Fitting a helical minibinder to a TlpA family reductase

An exposed tryptophan, proline and tyrosine offer a binder nonpolar surface to bury, but when charged side chains lie beside them, the binder must exclude water from one patch without stranding the charges on the next. This was the problem posed by a site on a TlpA family protein disulfide reductase from Sphaerotilaceae. All structures and effects on binding described here were computed, and none was measured.

The target sequence was: MKDEQRRRALLALAGLMTLAPAQAASDDPSAPERVATDAPLGQTLDGKPVRLADFAGQPVIAFFWASWCPYCRNEMPVLENLQAKLGDRLRVVAINVEERAVFRKVQRALADTSRLFHTYDPGEVSAKALAKPSSVPYTLLLRGDGSVAASQKGWGENSVAFIVKHVNAVLAEAKQIKG

The starting minibinder, 67 residues long, was: MSKTEKEVKKLLKELDKAFEKFLKNNPDDEDMTSKYKMVKDFSEKNPGKSLNPSMLRIYIDHIKDKQ

Modelled complex:
Amino acid sequence: MKDEQRRRALLALAGLMTLAPAQAASDDPSAPERVATDAPLGQTLDGKPVRLADFAGQPVIAFFWASWCPYCRNEMPVLENLQAKLGDRLRVVAINVEERAVFRKVQRALADTSRLFHTYDPGEVSAKALAKPSSVPYTLLLRGDGSVAASQKGWGENSVAFIVKHVNAVLAEAKQIKG
Amino acid sequence: MSKTEKEVKKLLKELDKAFEKFLKNNPDDEDMTSKYKMVKDFSEKNPGKSLNPSMLRIYIDHIKDKQ
């Protein structure tokens, strides 16, 4: 009797925990298979447009984020480490979704510490071109030819393994093509 | 408690005050309210995990600019 009531209470607690999922990471099943080879990746504070083609066939991570987004800030250190370890084999473009005035402050705050390529997305031009969902963080791994190797909505427990797996796969493809 | 943890606690109190004033002037707002709730929900569910002080400051200042 008591063991059965305790088991029922545990199942009810587990059920309640599963009924309120928030900020769980997932693939984006609506992500396109391909974007344009000149796909917009935002612009600099000075208004210079940034495009996928600017990165000379490197794989690109397009990372949509906002300063108010704490899960985005958990993702950034992982992307910084990837950028540092991989150098010119990968480019992370961090696309801030906020207005210019906020992005100016963000760029100043990160200027001395970030290895990422920072842009912002006025008019949601990049978000529309990359079929970004409404939420942040949103992460796309793009090949230089515009094909989408992976996408991830949100950030959670398995997100590091997911990103590393797909980046390694893309880099392995590049070695096979060259030689 | 680390210096960063003390700073984040102070900034979260400042964020609460800034948002309270913003909401008083913008009672039907959904956009800023949903973002504020995400920050509060994160801090409640993740005690001991640091929010970024610089990004919190930027967000607080943005709320103040929109009051």

On the target, the site ran from strand residue W65 through a loop carrying S67 and W68 into a helix bearing P70, Y71, R73 and N74. Alongside lay E99 and a helical stretch presenting V102, K105, V106 and L110. The binder met this surface with its second and third helices and the loop between them. Each mutant was compared with the baseline, meaning the best design up to that point, initially the starting sequence.

The double swap M38E and F42I, in the binder's second helix, came out far behind in the prediction. M38 had rested against the target's W68 and P70, and F42 against P70, Y71 and N74. The mutant could not be placed reliably, so its contacts were unknown. A carboxylate beside nonpolar rings and the loss of a broad aromatic face were both plausible costs, but they could not be separated.

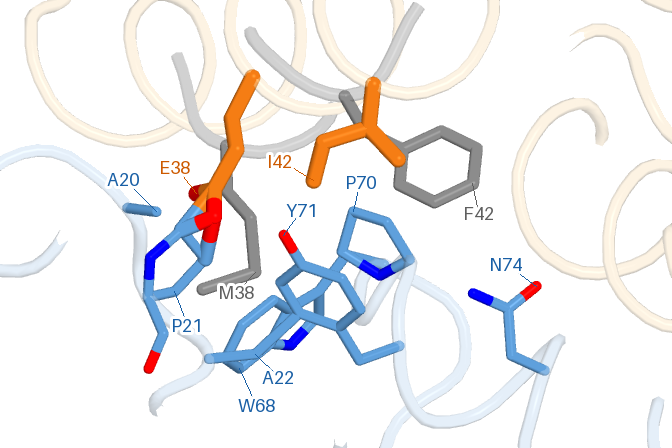
M38E and F42I near target W68, P70, Y71 and N74, with old side chains in gray, new ones in orange and target residues in blue. Only one of the repeated predictions is pictured each time, with dashes for its possible hydrogen bonds; only those that persist from model to model count as bonds in the text.

Y59S with K66S, in the third helix, was predicted to weaken binding. The binder's Y59 had lain against target W68, whereas the small serine formed a hydrogen bond to R73 instead. At position 66, serine gave up the lysine's salt bridge to target E99 and found no lasting partner. The new hydrogen bond apparently did not make up for what the two swaps removed.

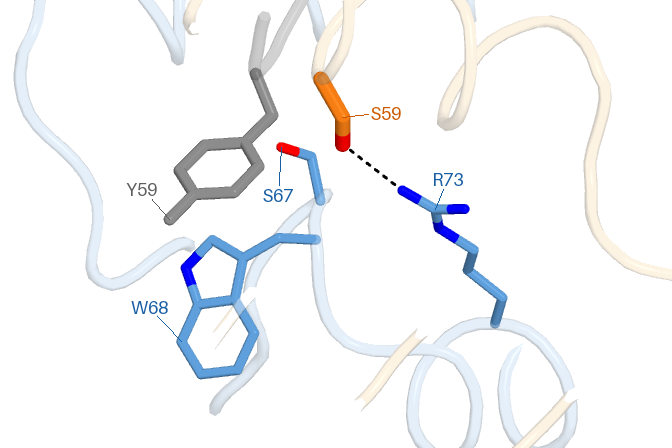
Y59S with target S67, W68 and R73.

With K35V and Y59F, the modelled interface deteriorated sharply. Both original binder residues had touched target W68, and the mutant had no dependable position on the target. Valine lacks the long methylene chain that lysine can lay along an indole, while phenylalanine keeps tyrosine's ring and loses only its hydroxyl. This made K35V the likelier cause, though the pair alone could not show it.

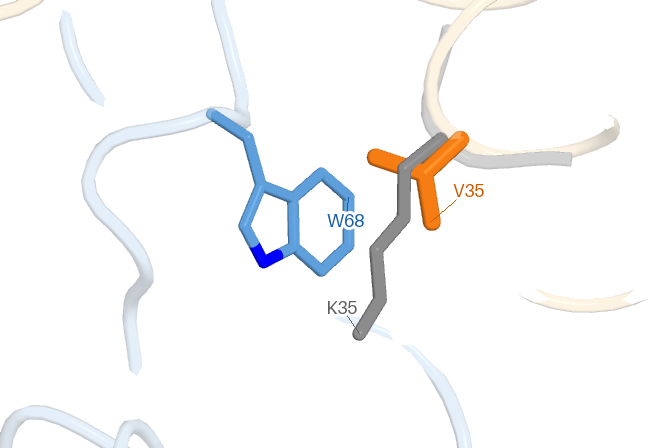
K35V beside target W68, with the mutant laid onto the earlier design's pose.

V39W was predicted to weaken binding greatly. This valine in the binder's second helix had only grazed target W68 and P70, and with tryptophan in its place no trustworthy complex emerged. The light contact probably did not signify spare room, and the bulky indole may have crowded the target or neighboring binder residues.

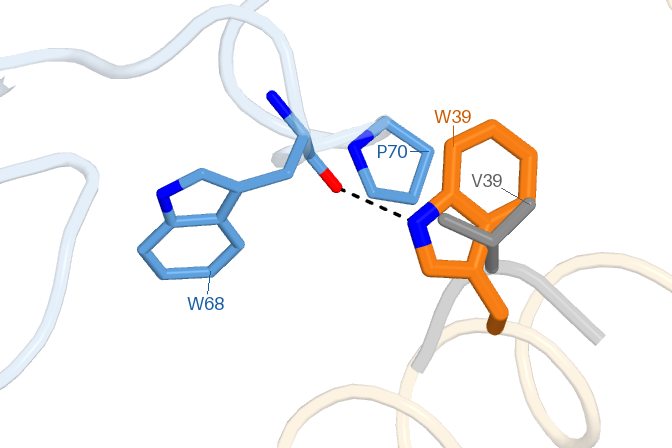
V39W beside target W68 and P70.

The mutant carrying K35I and Y59A fell far behind in the prediction. Again both binder positions had been in contact with target W68, and again the binding arrangement became uncertain. Isoleucine shortened one side chain and alanine removed the other's ring, which plausibly left the tryptophan poorly covered. None of the swaps so far was kept.

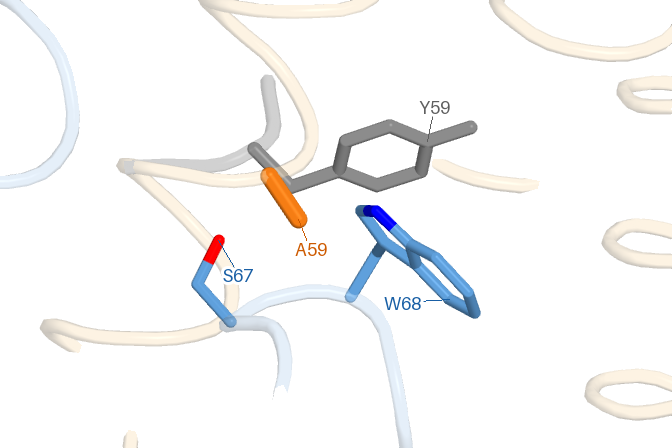
Y59A with target S67 and W68.

N52D, in the binder's connecting loop, was predicted to strengthen binding. Asparagine had already leaned against target R73, and aspartate preserved that contact while adding a salt bridge. The two side chains are nearly the same shape, so the gain most likely came from placing a negative charge where the arginine could already reach it. This mutant became the baseline.

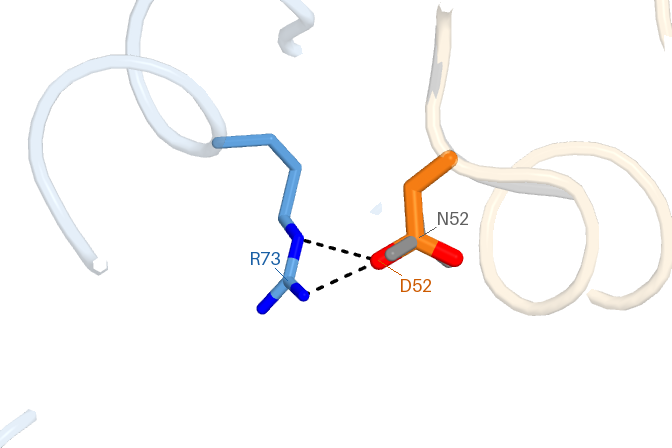
N52D beside target R73.

The modelled interface deteriorated greatly with M55I. From the third helix, the binder's methionine had reached target W65, S67, R73 and L110. Isoleucine retained S67 and R73 but lost the hydrophobic W65 and L110. Although similar in volume, it branches close to the backbone and probably could not extend as far as the slender, flexible methionine.

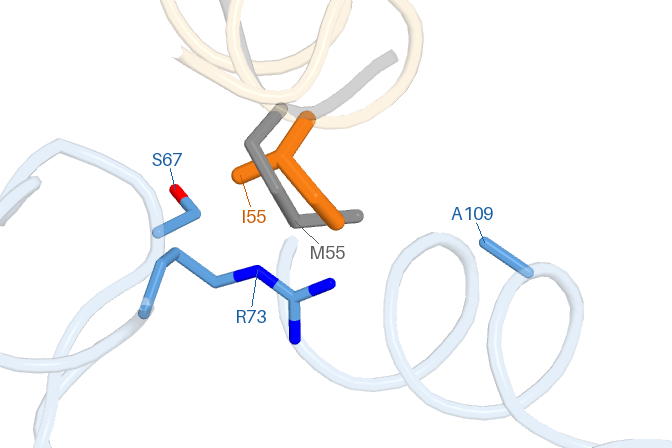
M55I with target S67, R73 and A109, the old binder laid onto the new pose.

K35F came out far behind the baseline in the prediction. The binder's lysine had lain along target W68, and the phenylalanine mutant yielded no credible placement. This single swap showed that position 35 was sensitive in its own right. Together with the valine and isoleucine mutants, it suggested that hydrophobicity could not substitute for lysine's flexible chain or charged tip.

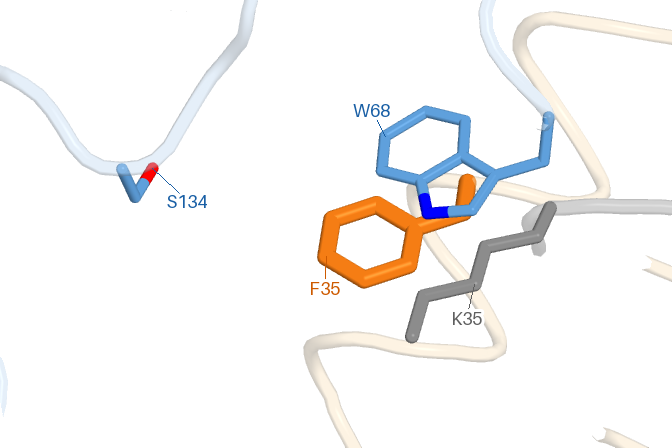
K35F with target W68 and S134.

H62D, in the third helix, improved the modelled interface. The binder's histidine had touched target V102 and E99 and formed a hydrogen bond to the latter. Aspartate kept the V102 contact but lost the hydrogen bond and brought its negative charge close to E99. That would ordinarily be unfavorable, and the contacts did not explain the gain. The swap joined N52D in the baseline.

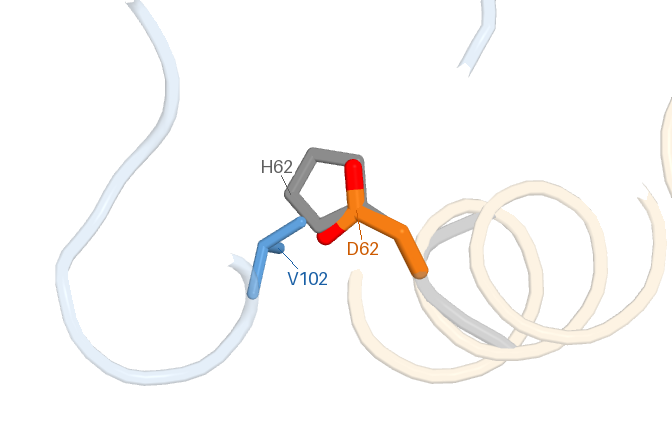
H62D beside target V102, the old binder laid onto the new pose.

S50K left predicted binding essentially unchanged. Neither serine nor lysine at this position in the binder's loop made a persistent contact with the target, so the added charge presumably had nothing to act on. The baseline kept its serine.

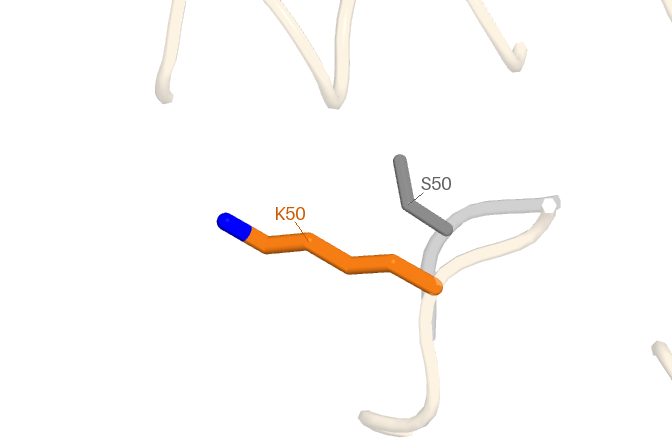
S50K, with no target residue close enough to be drawn.

M38F was predicted to weaken binding. In the baseline, the binder's methionine touched target W68, P70 and Y71, and phenylalanine touched the same residues. The contacts therefore offered no explanation, although a rigid ring may have conformed less well to this uneven surface than a flexible chain.

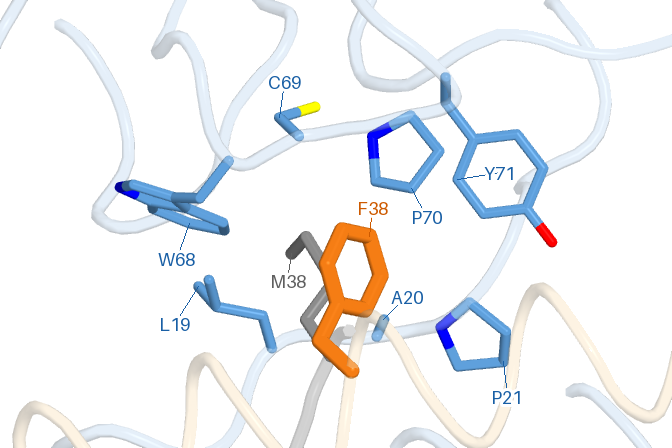
M38F with target W68, C69, P70 and Y71, and L19 to P21 nearby.

I58A put the design far behind in the prediction. Isoleucine in the binder's third helix had sat against target K105 and V106, whereas alanine merely brushed these and S67 and V102. The binder shifted, bringing its M55 against target V106, its D61 into a salt bridge with K105, and its D62 near the like charge of E98. The isoleucine's nonpolar bulk seemed to have helped seat the helix, and the new contacts did not compensate for its removal.

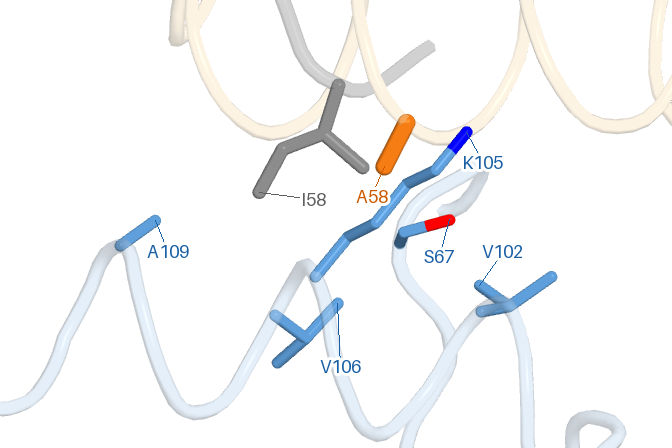
I58A with target S67, V102, K105, V106 and A109.

F42Y together with Y59F came out ahead in the prediction. The binder's Y42 kept a ring against target P70 and Y71 and made a hydrogen bond to N74, which phenylalanine had simply touched. F59 lay against target W68 as tyrosine had. The hydrogen bond was an appealing explanation, but the binder also shifted, and neither swap was tested alone. The result did support the suspicion that K35V had caused the earlier loss alongside Y59F. Both swaps entered the baseline.

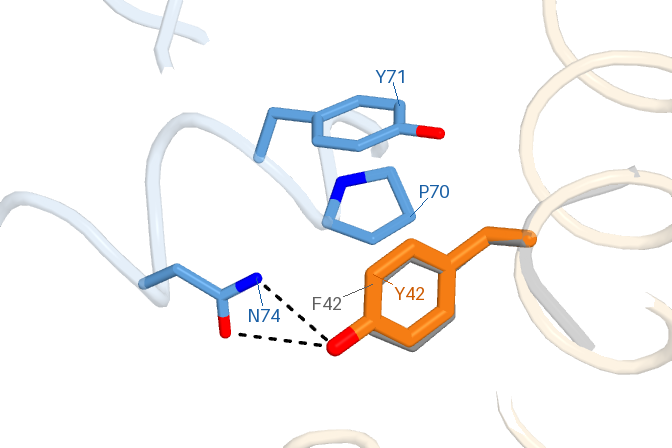
F42Y with target P70, Y71 and N74.

With D62M, the modelled interface deteriorated. Methionine at this binder position maintained the contact with target V102 and removed the like charge near E99, while the binder's placement changed. Relieving an apparent repulsion thus brought no benefit. Aspartate had now ranked above both histidine and methionine, perhaps because it was shorter, though the contacts gave no clear reason.

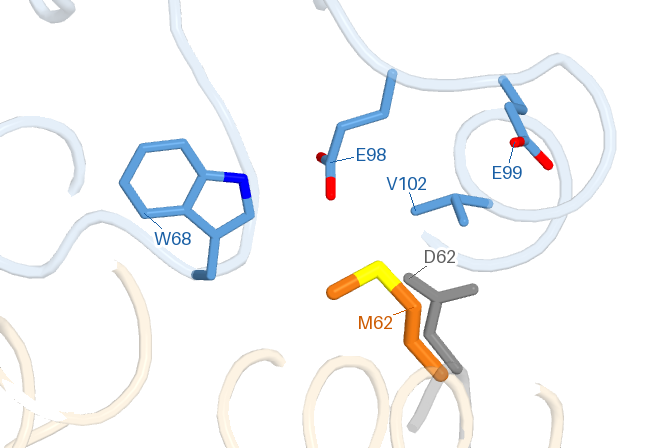
D62M with target W68, E98, E99 and V102.

I58Q combined with D62E was predicted to weaken binding severely. The binder's polar Q58 only skimmed target S67, K105 and V106, and E62 lost the V102 contact and approached the negative charge of E98. As the binder moved, its D41 gained a hydrogen bond to target Y71, and its M55 left W65, S67 and L110 for W68. Either swap might have displaced the methionine, although the loss at position 58 resembled that seen with alanine.

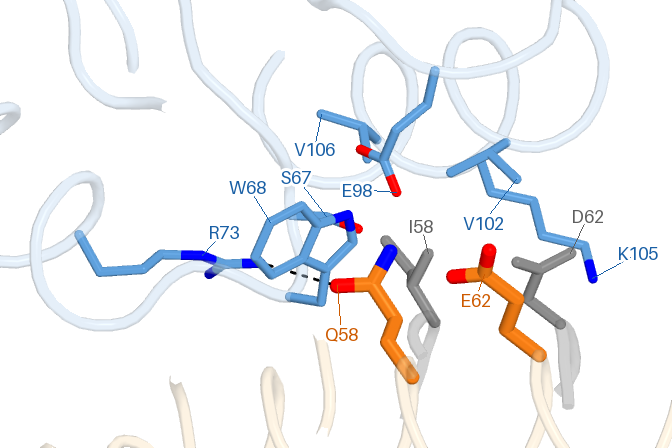
I58Q and D62E with target S67, W68, R73, E98, V102, K105 and V106.

M55I, tried again on the updated baseline, came out far behind in the prediction. As before, the binder's isoleucine held on to target S67 and R73 but did not reach W65 or L110. The intervening swaps had apparently not eased the need for methionine's length.

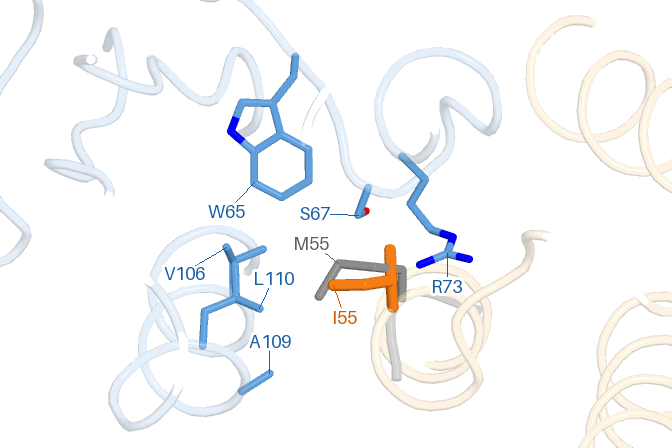
M55I with target W65, S67, R73, V106, A109 and L110.

The best design overall carried F42Y, N52D, Y59F and H62D. It ranked far ahead of the start in predicted binding, and its interface was modelled with confidence.

Its sequence was: MSKTEKEVKKLLKELDKAFEKFLKNNPDDEDMTSKYKMVKDYSEKNPGKSLDPSMLRIFIDDIKDKQ

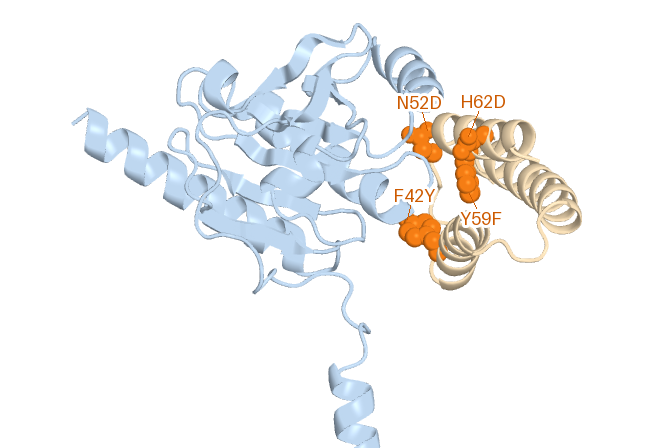
The whole final complex, with the target in pale blue, the binder in pale orange and the side chains that differ from the start as orange spheres.

Against this target, the predictions favored close-fitting cover for W68 and P70, supplied by the binder's flexible K35 and M38, a small V39, L51 in the loop, and aromatic rings at 42 and 59. They favored a long, unbranched M55 reaching target W65 and L110, and a bulky nonpolar I58 against K105 and V106. Around this core, the preferred design paired binder D52 with target R73, D65 with K105 and K66 with E99, and offered N74 a hydrogen bond from Y42. Of these polar pairings, only the one made by D52 was tested alone. Aspartate was also favored at 62, despite its closeness to target E99.

The predictions disfavored hydrophobic replacements for K35, large rings at 38 or 39, isoleucine at 55, and a small or polar residue at 58. Mutants lacking the ring at 42 or 59 also fared poorly, though always in company with another swap. Across the site, the length and shape of a nonpolar side chain appeared to matter more than added hydrophobicity.